# Tuning a nanobody against a Campylobacter regulator

The target is a putative two-component regulator from Campylobacter sputorum, possibly just one domain of it.

Target sequence: MSLNEHKLLWLFIHNIDKIVSYDMINEYVYFGKDTQKSSIHNAITRLKKSLGDIDIINIPSIGYTLKKYKE

Starting nanobody: QVQLQESGGGLVQAGGSLRLSCAASGGIDSTYMVGWFRQAPGKEREFVAASRWGRGSTYYADSVRGRFTISRDNAKNTVYLEMNSLKPEDTAVYYCAAARVGLDDDDPNIKWGFWGQGTQVTVSS

Modelled complex:
């Protein structure tokens, strides 16, 4: 798992069931750089593949949330 | 075409409760997410809560978690926002919105394409 994927995981597990906004992801994972949504989506896809059946959901225009329980 | 109509706004004292309704029509189905946004004077519109149509999945902004509940009545094609423990900072125009997210939630470019006209909520101290 890459450094950015580790940072993403850390961010999500400390915010279970909360919204992790695109701004939070840019600040904590990408050093405050304004990162393309497609790049963030690809990183989350890689994280999901690394961790198996994990429930990370996109909220359009807002960010992502890791659900405590799979739905 | 999907159409959304809000109702239930009004004036309420701090600590009080209010229920907003959003009647949906025009072919909304399980490929949609429906939710609530709000905009206070001089502030940008912010996300409040959302639910997947026909599913139990619910999502909340941190500022409202534990105080607001989103729910749905299948028979009436209506989404509700139950607002409890209201605070003056909850004062805003509340909008119902919908996004066609598909079955798998895997398109990062999806936007909230359908909006109601808004309903005013005013919380007095």
């Amino acid at each position: 798992m890459s450094l950015n994927e580790h940072k993403l995981l850390w961010l999500f597990i400390h915010n279970i069931d909360k919204i992790v906004s695109y701004d939070m992801i840019n600040e904590y994972v990408y050093f405050g750089k304004d990162t393309q949504k497609s790049s963030i989506h690809n990183a989350i896809t890689r994280l999901k593949k690394s961790l198996g059946d994990i429930d990370i959901i996109n909220i359009p225009s807002i960010g992502y949330t890791l659900k405590k329980y799979k739905e | 075409q999907v159409q959304l109509q809000e109702s239930g706004g009004g004036l309420v004292q701090a600590g009080g409760s209010l229920r907003l309704s959003c009647a949906a029509s025009g072919g909304i189905d399980s490929t949609y997410m429906v939710g609530w946004f709000r905009q206070a004077p001089g502030k940008e519109r912010e996300f409040v809560a959302a639910s997947r149509w026909g599913r139990g999945s619910t999502y909340y902004a941190d500022s409202v978690r534990g105080r607001f509940t989103i729910s749905r009545d299948n028979a009436k094609n209506t989404v509700y926002l139950e607002m409890n423990s209201l605070k003056p900072e909850d004062t805003a125009v509340y909008y119902c919105a919908a996004a066609r997210v598909g079955l798998d939630d895997d398109d990062p470019n999806i936007k909230w394409g359908f909006w109601g006209q808004g309903t005013q909520v005013t919380v007095s101290s």

All structures here are computer models, and their effects on binding are predicted rather than measured.

## CDR2 and CDR3

Is the S57F mutant (numbering sequentially along each chain) a better binder than the starting design?

Prediction: No, it is a poorer one. The binder's S57, in CDR2, hydrogen-bonds to the target's E71. Phenylalanine gives up that bond and rests against E71 and neighbouring K70 instead. A bulky, nonpolar ring is probably a poor match for this charged end of the target. The start remains the working design.

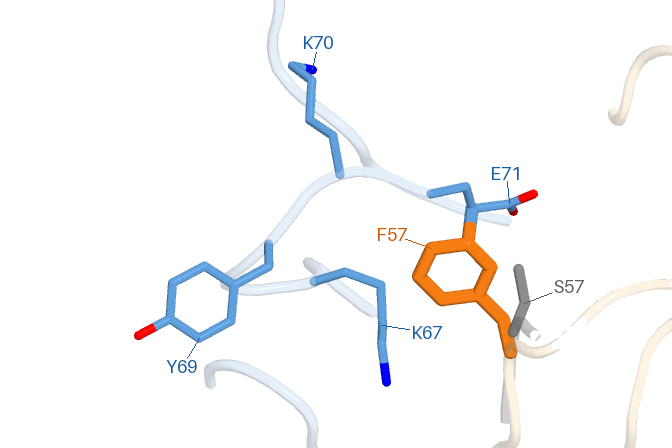
S57F beside the target's K70 and E71, with the old side chain gray, the new one orange and target residues blue. Throughout, dashed lines are the polar contacts of just the one model drawn; the description keeps to bonds found in a majority of the models.

With Y59R in CDR2 and P108V in CDR3, would the binder hold on more firmly?

Prediction: No, far less firmly. The binder's Y59 lies across the target's I57, I59, T65 and K67, while P108 sits against target K37 and H41. The mutant cannot be placed reliably, so its contacts are unknown. Putting a charge on a largely hydrophobic patch could be costly, as could losing a rigid proline, but the pair cannot be separated.

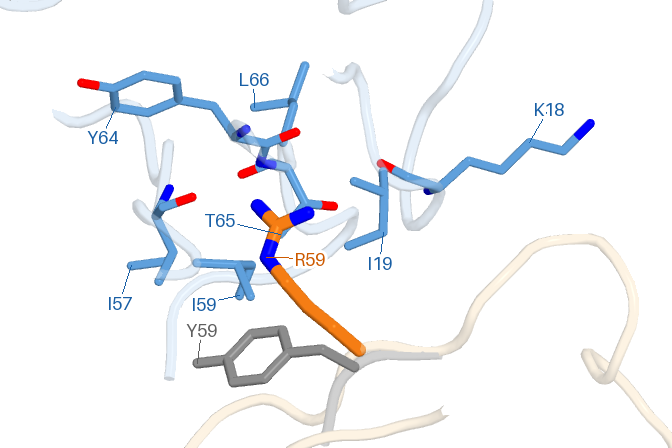
Y59R laid onto the earlier design's pose, near the target's I57, I59 and T65.

Is K111R, in CDR3, likely to strengthen binding?

Prediction: No, it is probably neutral. Lysine only grazes the target's S61, and arginine does the same. Trading one long, positive side chain for another seems to matter little at the rim. K111 stays.

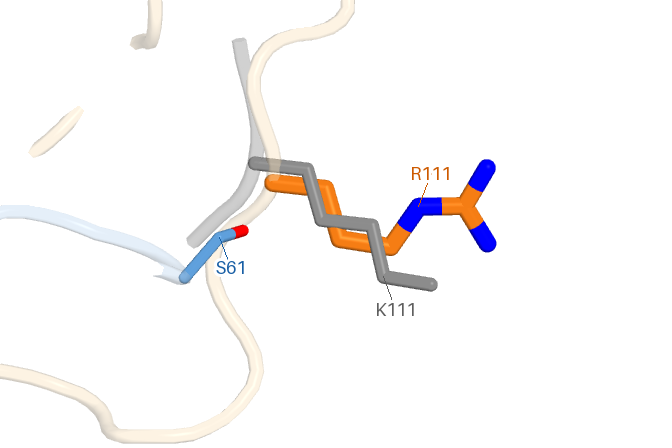
K111R next to the target's S61.

Do P108D and W112Y, both in CDR3, make a better binder?

Prediction: No, a much poorer one, with no dependable bound structure. In the working design, P108 meets the target's K37 and H41, and W112 both leans on target P60 and hydrogen-bonds to its backbone. Tyrosine has a smaller ring and holds its hydrogen-bond donor in a different place, so it may not fill both roles. The lost proline could equally be responsible.

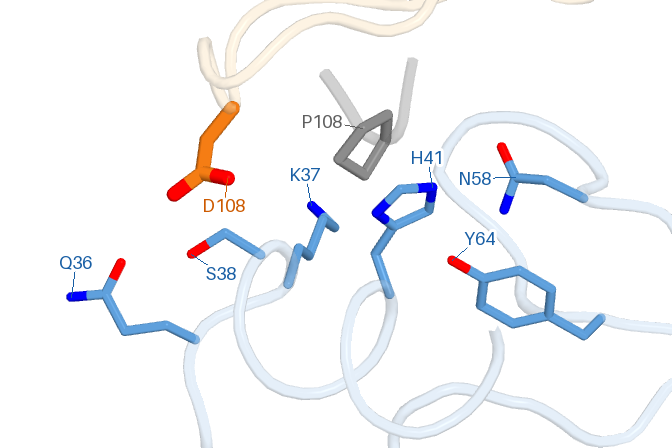
P108D laid onto the earlier design's pose, near the target's K37 and H41.

Would I110F give the binder a firmer grip?

Prediction: No, a looser one. Isoleucine at this CDR3 position touches the target's P60, and so does phenylalanine, so the contacts do not explain the drop. One possibility is crowding, since the binder's V101 and W112 also gather around that proline.

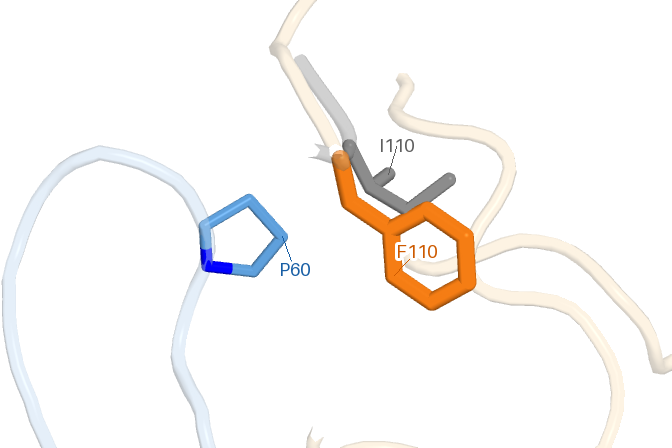
I110F against the target's P60.

## The edges of the interface

Are G56V in CDR2 and N109Y in CDR3 likely to strengthen binding?

Prediction: Yes, likely. Neither original residue has a lasting contact with the target. V56 now lies against target E71 and bonds to it through its own backbone. Y109 settles against the target's helical K37 and S38 and hydrogen-bonds to the S38 backbone. Further hydrogen bonds appear from the binder's S57 backbone to E71, and from its D105 to the backbone of target N58.

Both changes put idle positions to use, and neither can claim the gain alone. This mutant becomes the working design.

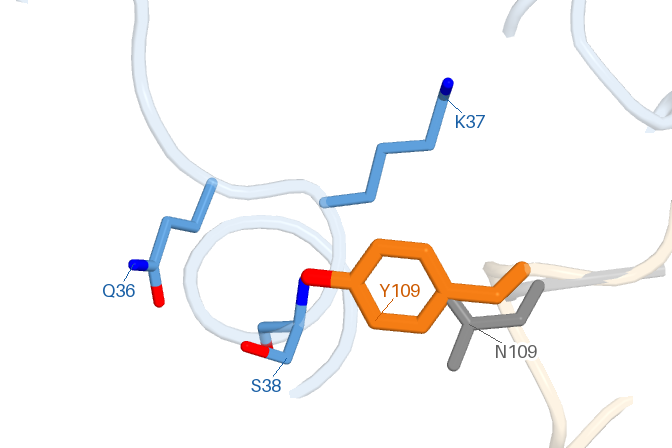
N109Y beside the target's K37 and S38.

Is the P108S mutant a better binder than this new working design?

Prediction: No, it is far poorer. The binder's proline now touches the target's K37, S38 and H41. Serine keeps K37 and hydrogen-bonds to its backbone, but lets go of the others. The binder also loses the D105 bond to target N58 and the I110 contact with target P60. Such scattered losses suggest that proline, whose ring restricts the backbone, helps hold CDR3 in shape.

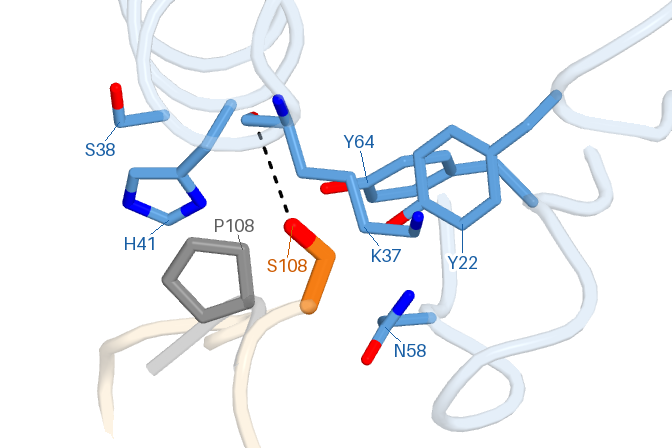
P108S near the target's K37, S38 and H41.

With K111N, would the binder hold on more firmly?

Prediction: No, about as firmly as before. Asparagine brushes the target's S61 as lightly as lysine does. Neither length nor positive charge appears important here, and the working design is unchanged.

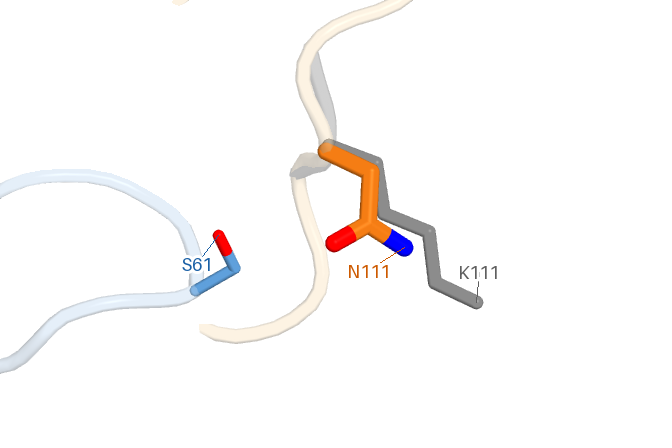
K111N next to the target's S61.

## Along the target's strands

Is D105N, in CDR3, likely to strengthen binding?

Prediction: Yes, likely. The binder's aspartate touches target N58 and hydrogen-bonds to its backbone. Asparagine keeps these contacts and bonds to the N58 side chain too. It is nearly the same shape, but its uncharged amide can donate as well as accept hydrogen bonds, which plausibly suits this strand better. D105N joins the working design.

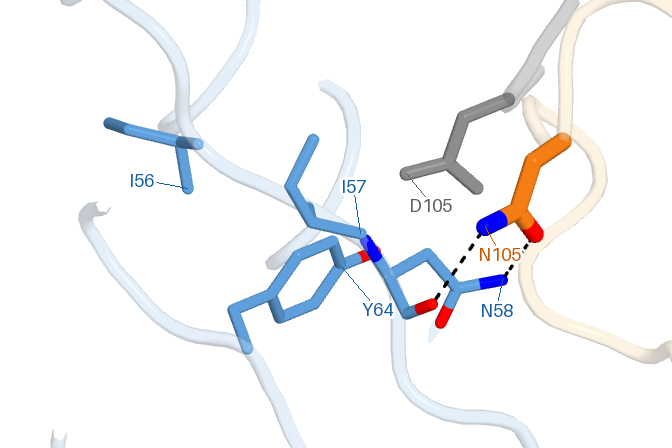
D105N beside the target's I57 and N58.

Do Y59F, V101I, I110A and K111T together make a better binder?

Prediction: Yes, a better one. In CDR2, F59 keeps the ring against the target's I57, I59 and T65, while giving up tyrosine's contact with K67 and a hydrogen bond it had formed to E71. In CDR3, the larger I101 and smaller A110 both still touch target P60, and T111 skims P60 and S61. The binder's N105 retains only its bond to the backbone of target N58.

The contacts offer no clear reason for the gain, though the nonpolar side chains may fit better around P60. All four changes carry forward, with none singled out.

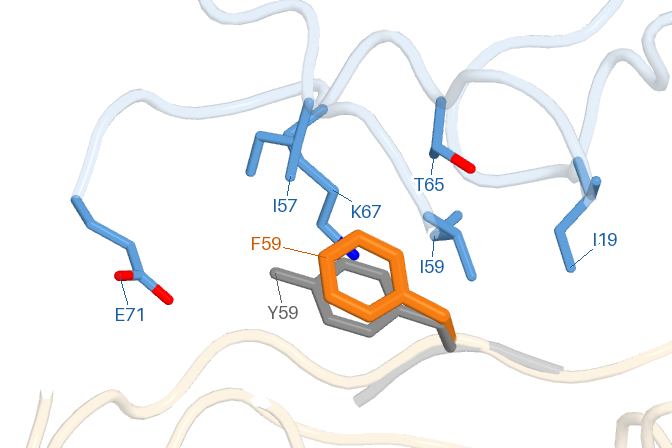
Y59F over the target's I57, I59 and T65.

Would T58A, D107K, T111N and W112L tighten the binder's hold?

Prediction: No, they weaken it greatly, and the model finds no convincing way to dock the mutant. Beforehand, the binder's T58 bonds to target K67 through its backbone, which alanine could in principle also do. D107 only grazes target N58, and asparagine has already been tolerated at 111. W112L is a natural suspect, because leucine cannot make tryptophan's side-chain hydrogen bond to the backbone of target P60. Still, reversing the charge at 107 could also disturb CDR3.

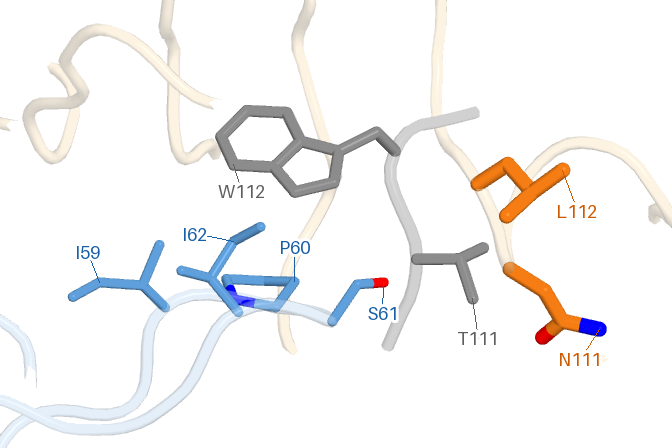
W112L and T111N laid onto the earlier design's pose, near the target's P60 and S61.

## Where the loops meet strand and helix

Are N105H and A110Y likely to strengthen binding?

Prediction: No, they probably weaken it. Histidine loses the bond to the backbone of target N58 and finds no stable replacement, while Y110 touches target P60 as alanine did. The binder's D106 gains a salt bridge to target K48, but Y109 loses its K37 contact and its hydrogen bonds to S38. Either larger side chain might be pushing CDR3 out of position. Both are left behind.

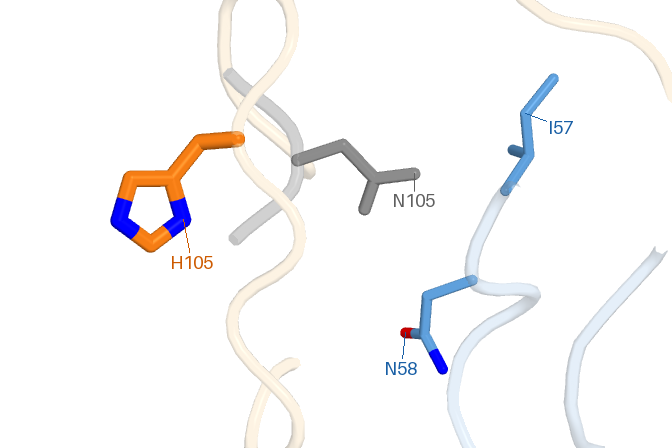
N105H near the target's I57 and N58.

Is the P108Q mutant a better binder?

Prediction: No, a poorer one. Proline rests against the target's K37 and H41, whereas glutamine meets S38 and H41. The binder's N105 gains contact with target I57 and N58, but Y109 loses K37 and its bond to the S38 backbone. Even framework residue F37 parts from target I62. As with serine, a more flexible residue seems to let the interface shift.

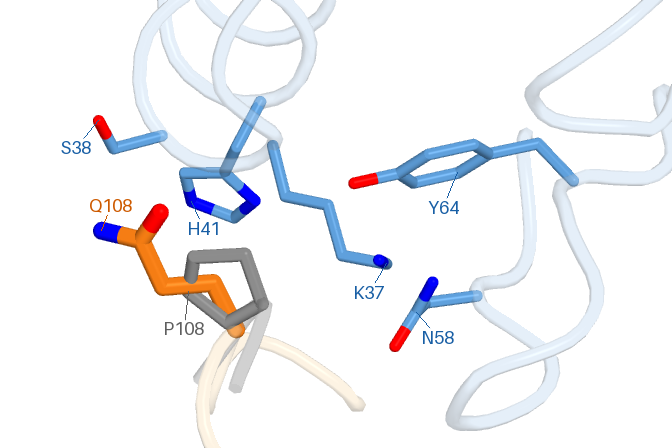
P108Q among the target's K37, S38 and H41.

With F59N and D106L, would the binder hold on more firmly?

Prediction: No, less firmly. The binder's N59 keeps target I59 and hydrogen-bonds to K67, but no longer covers I57 or T65. L106 lies against target H41, which aspartate scarcely reached, and bonds to it through its own backbone. N105 gains contact with target N58.

Meanwhile, the binder's F37 leaves target I62, S57 loses a hydrogen bond to E71, and Y109 loses its bond to the S38 backbone. Removing the ring from a hydrophobic patch is a plausible cause, though D106L may contribute.

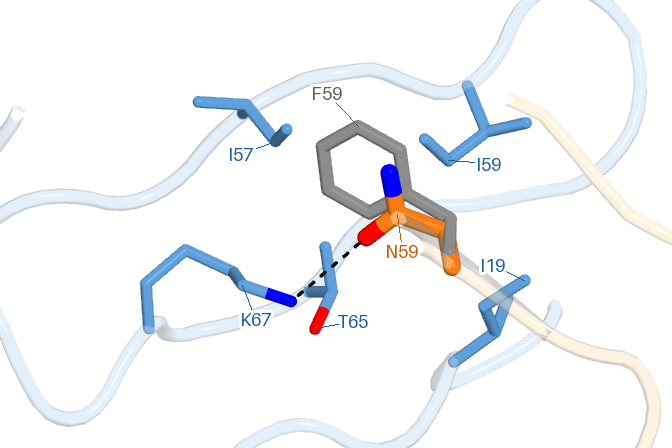
F59N near the target's I57, I59, T65 and K67.

Is P108D on its own likely to strengthen binding?

Prediction: No, it probably weakens it. Aspartate hydrogen-bonds to the target's H41 and Y64 and touches N58, but gives up proline's contact with K37. Next door, the binder's Y109 also loses K37, along with its hydrogen bonds to S38. New polar contacts apparently do not make up for unseating that tyrosine, and proline stays.

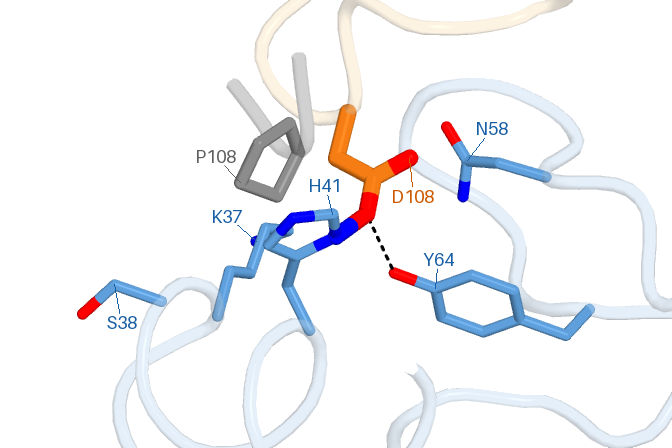
P108D near the target's H41, N58 and Y64.

## Around the target's E71 and P60

Do R55Y, S57A, I101V and A110V make a better binder?

Prediction: No, it is on par with the working design. In CDR2, Y55 replaces arginine's salt bridge to target E71 with simple contact, and A57 keeps only its backbone bond to E71. In CDR3, both valines still touch target P60. The side-chain bonds to E71 may be dispensable, or the other changes may offset their loss. The working design stands.

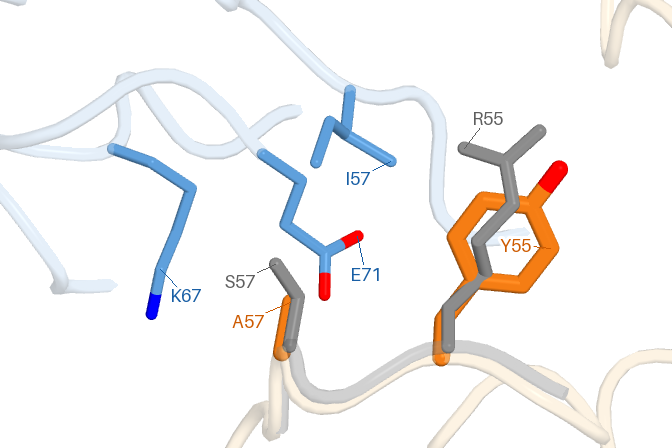
S57A and R55Y near the target's K67 and E71.

## What this target wants

The best design overall carries G56V, Y59F, V101I, D105N, N109Y, I110A and K111T. It is predicted to bind far better than the start, with a confidently modelled interface.

Final sequence: QVQLQESGGGLVQAGGSLRLSCAASGGIDSTYMVGWFRQAPGKEREFVAASRWGRVSTFYADSVRGRFTISRDNAKNTVYLEMNSLKPEDTAVYYCAAARIGLDNDDPYATWGFWGQGTQVTVSS

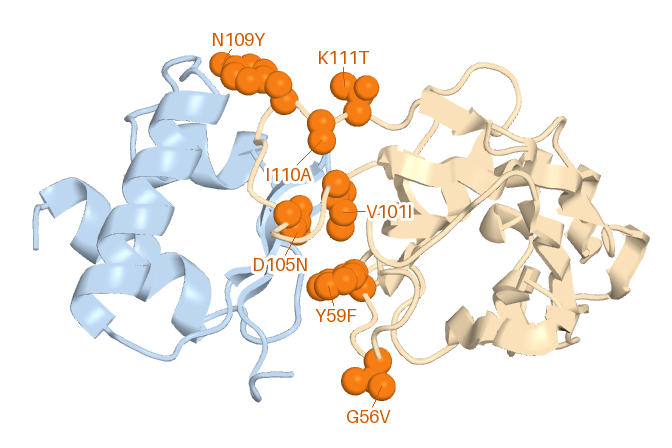
The whole final complex, with the target pale blue, the binder pale orange and side chains that differ from the start as orange spheres.

The predictions favor a hydrophobic centre. The binder's M33, F37 and F47 cover the target's I19, I59 and I62, and an aromatic ring at binder position 59 spans target I57, I59 and T65. Around target P60, they favor W112 with small or branched nonpolar residues at 101 and 110. Mutants with an aromatic at 110, a replacement for W112, or arginine or asparagine at 59 all score as weaker predicted binders, though mostly alongside other changes.

Against the target's K37, S38 and H41, the clearest preference is for proline at binder position 108. Serine, glutamine and aspartate each lower predicted binding on their own. Beside it, the favored design has Y109 on the helix and asparagine at 105 bonding to the backbone of target N58.

At the other edge, the binder's V56, S57 and T58 use their backbones to bond to target E71 and K67, while R65 reaches target D17 and K18. The predictions favor keeping 57 small, and leave 111 fairly free. Above all, they favor keeping CDR3 seated over adding hydrogen bonds that displace it.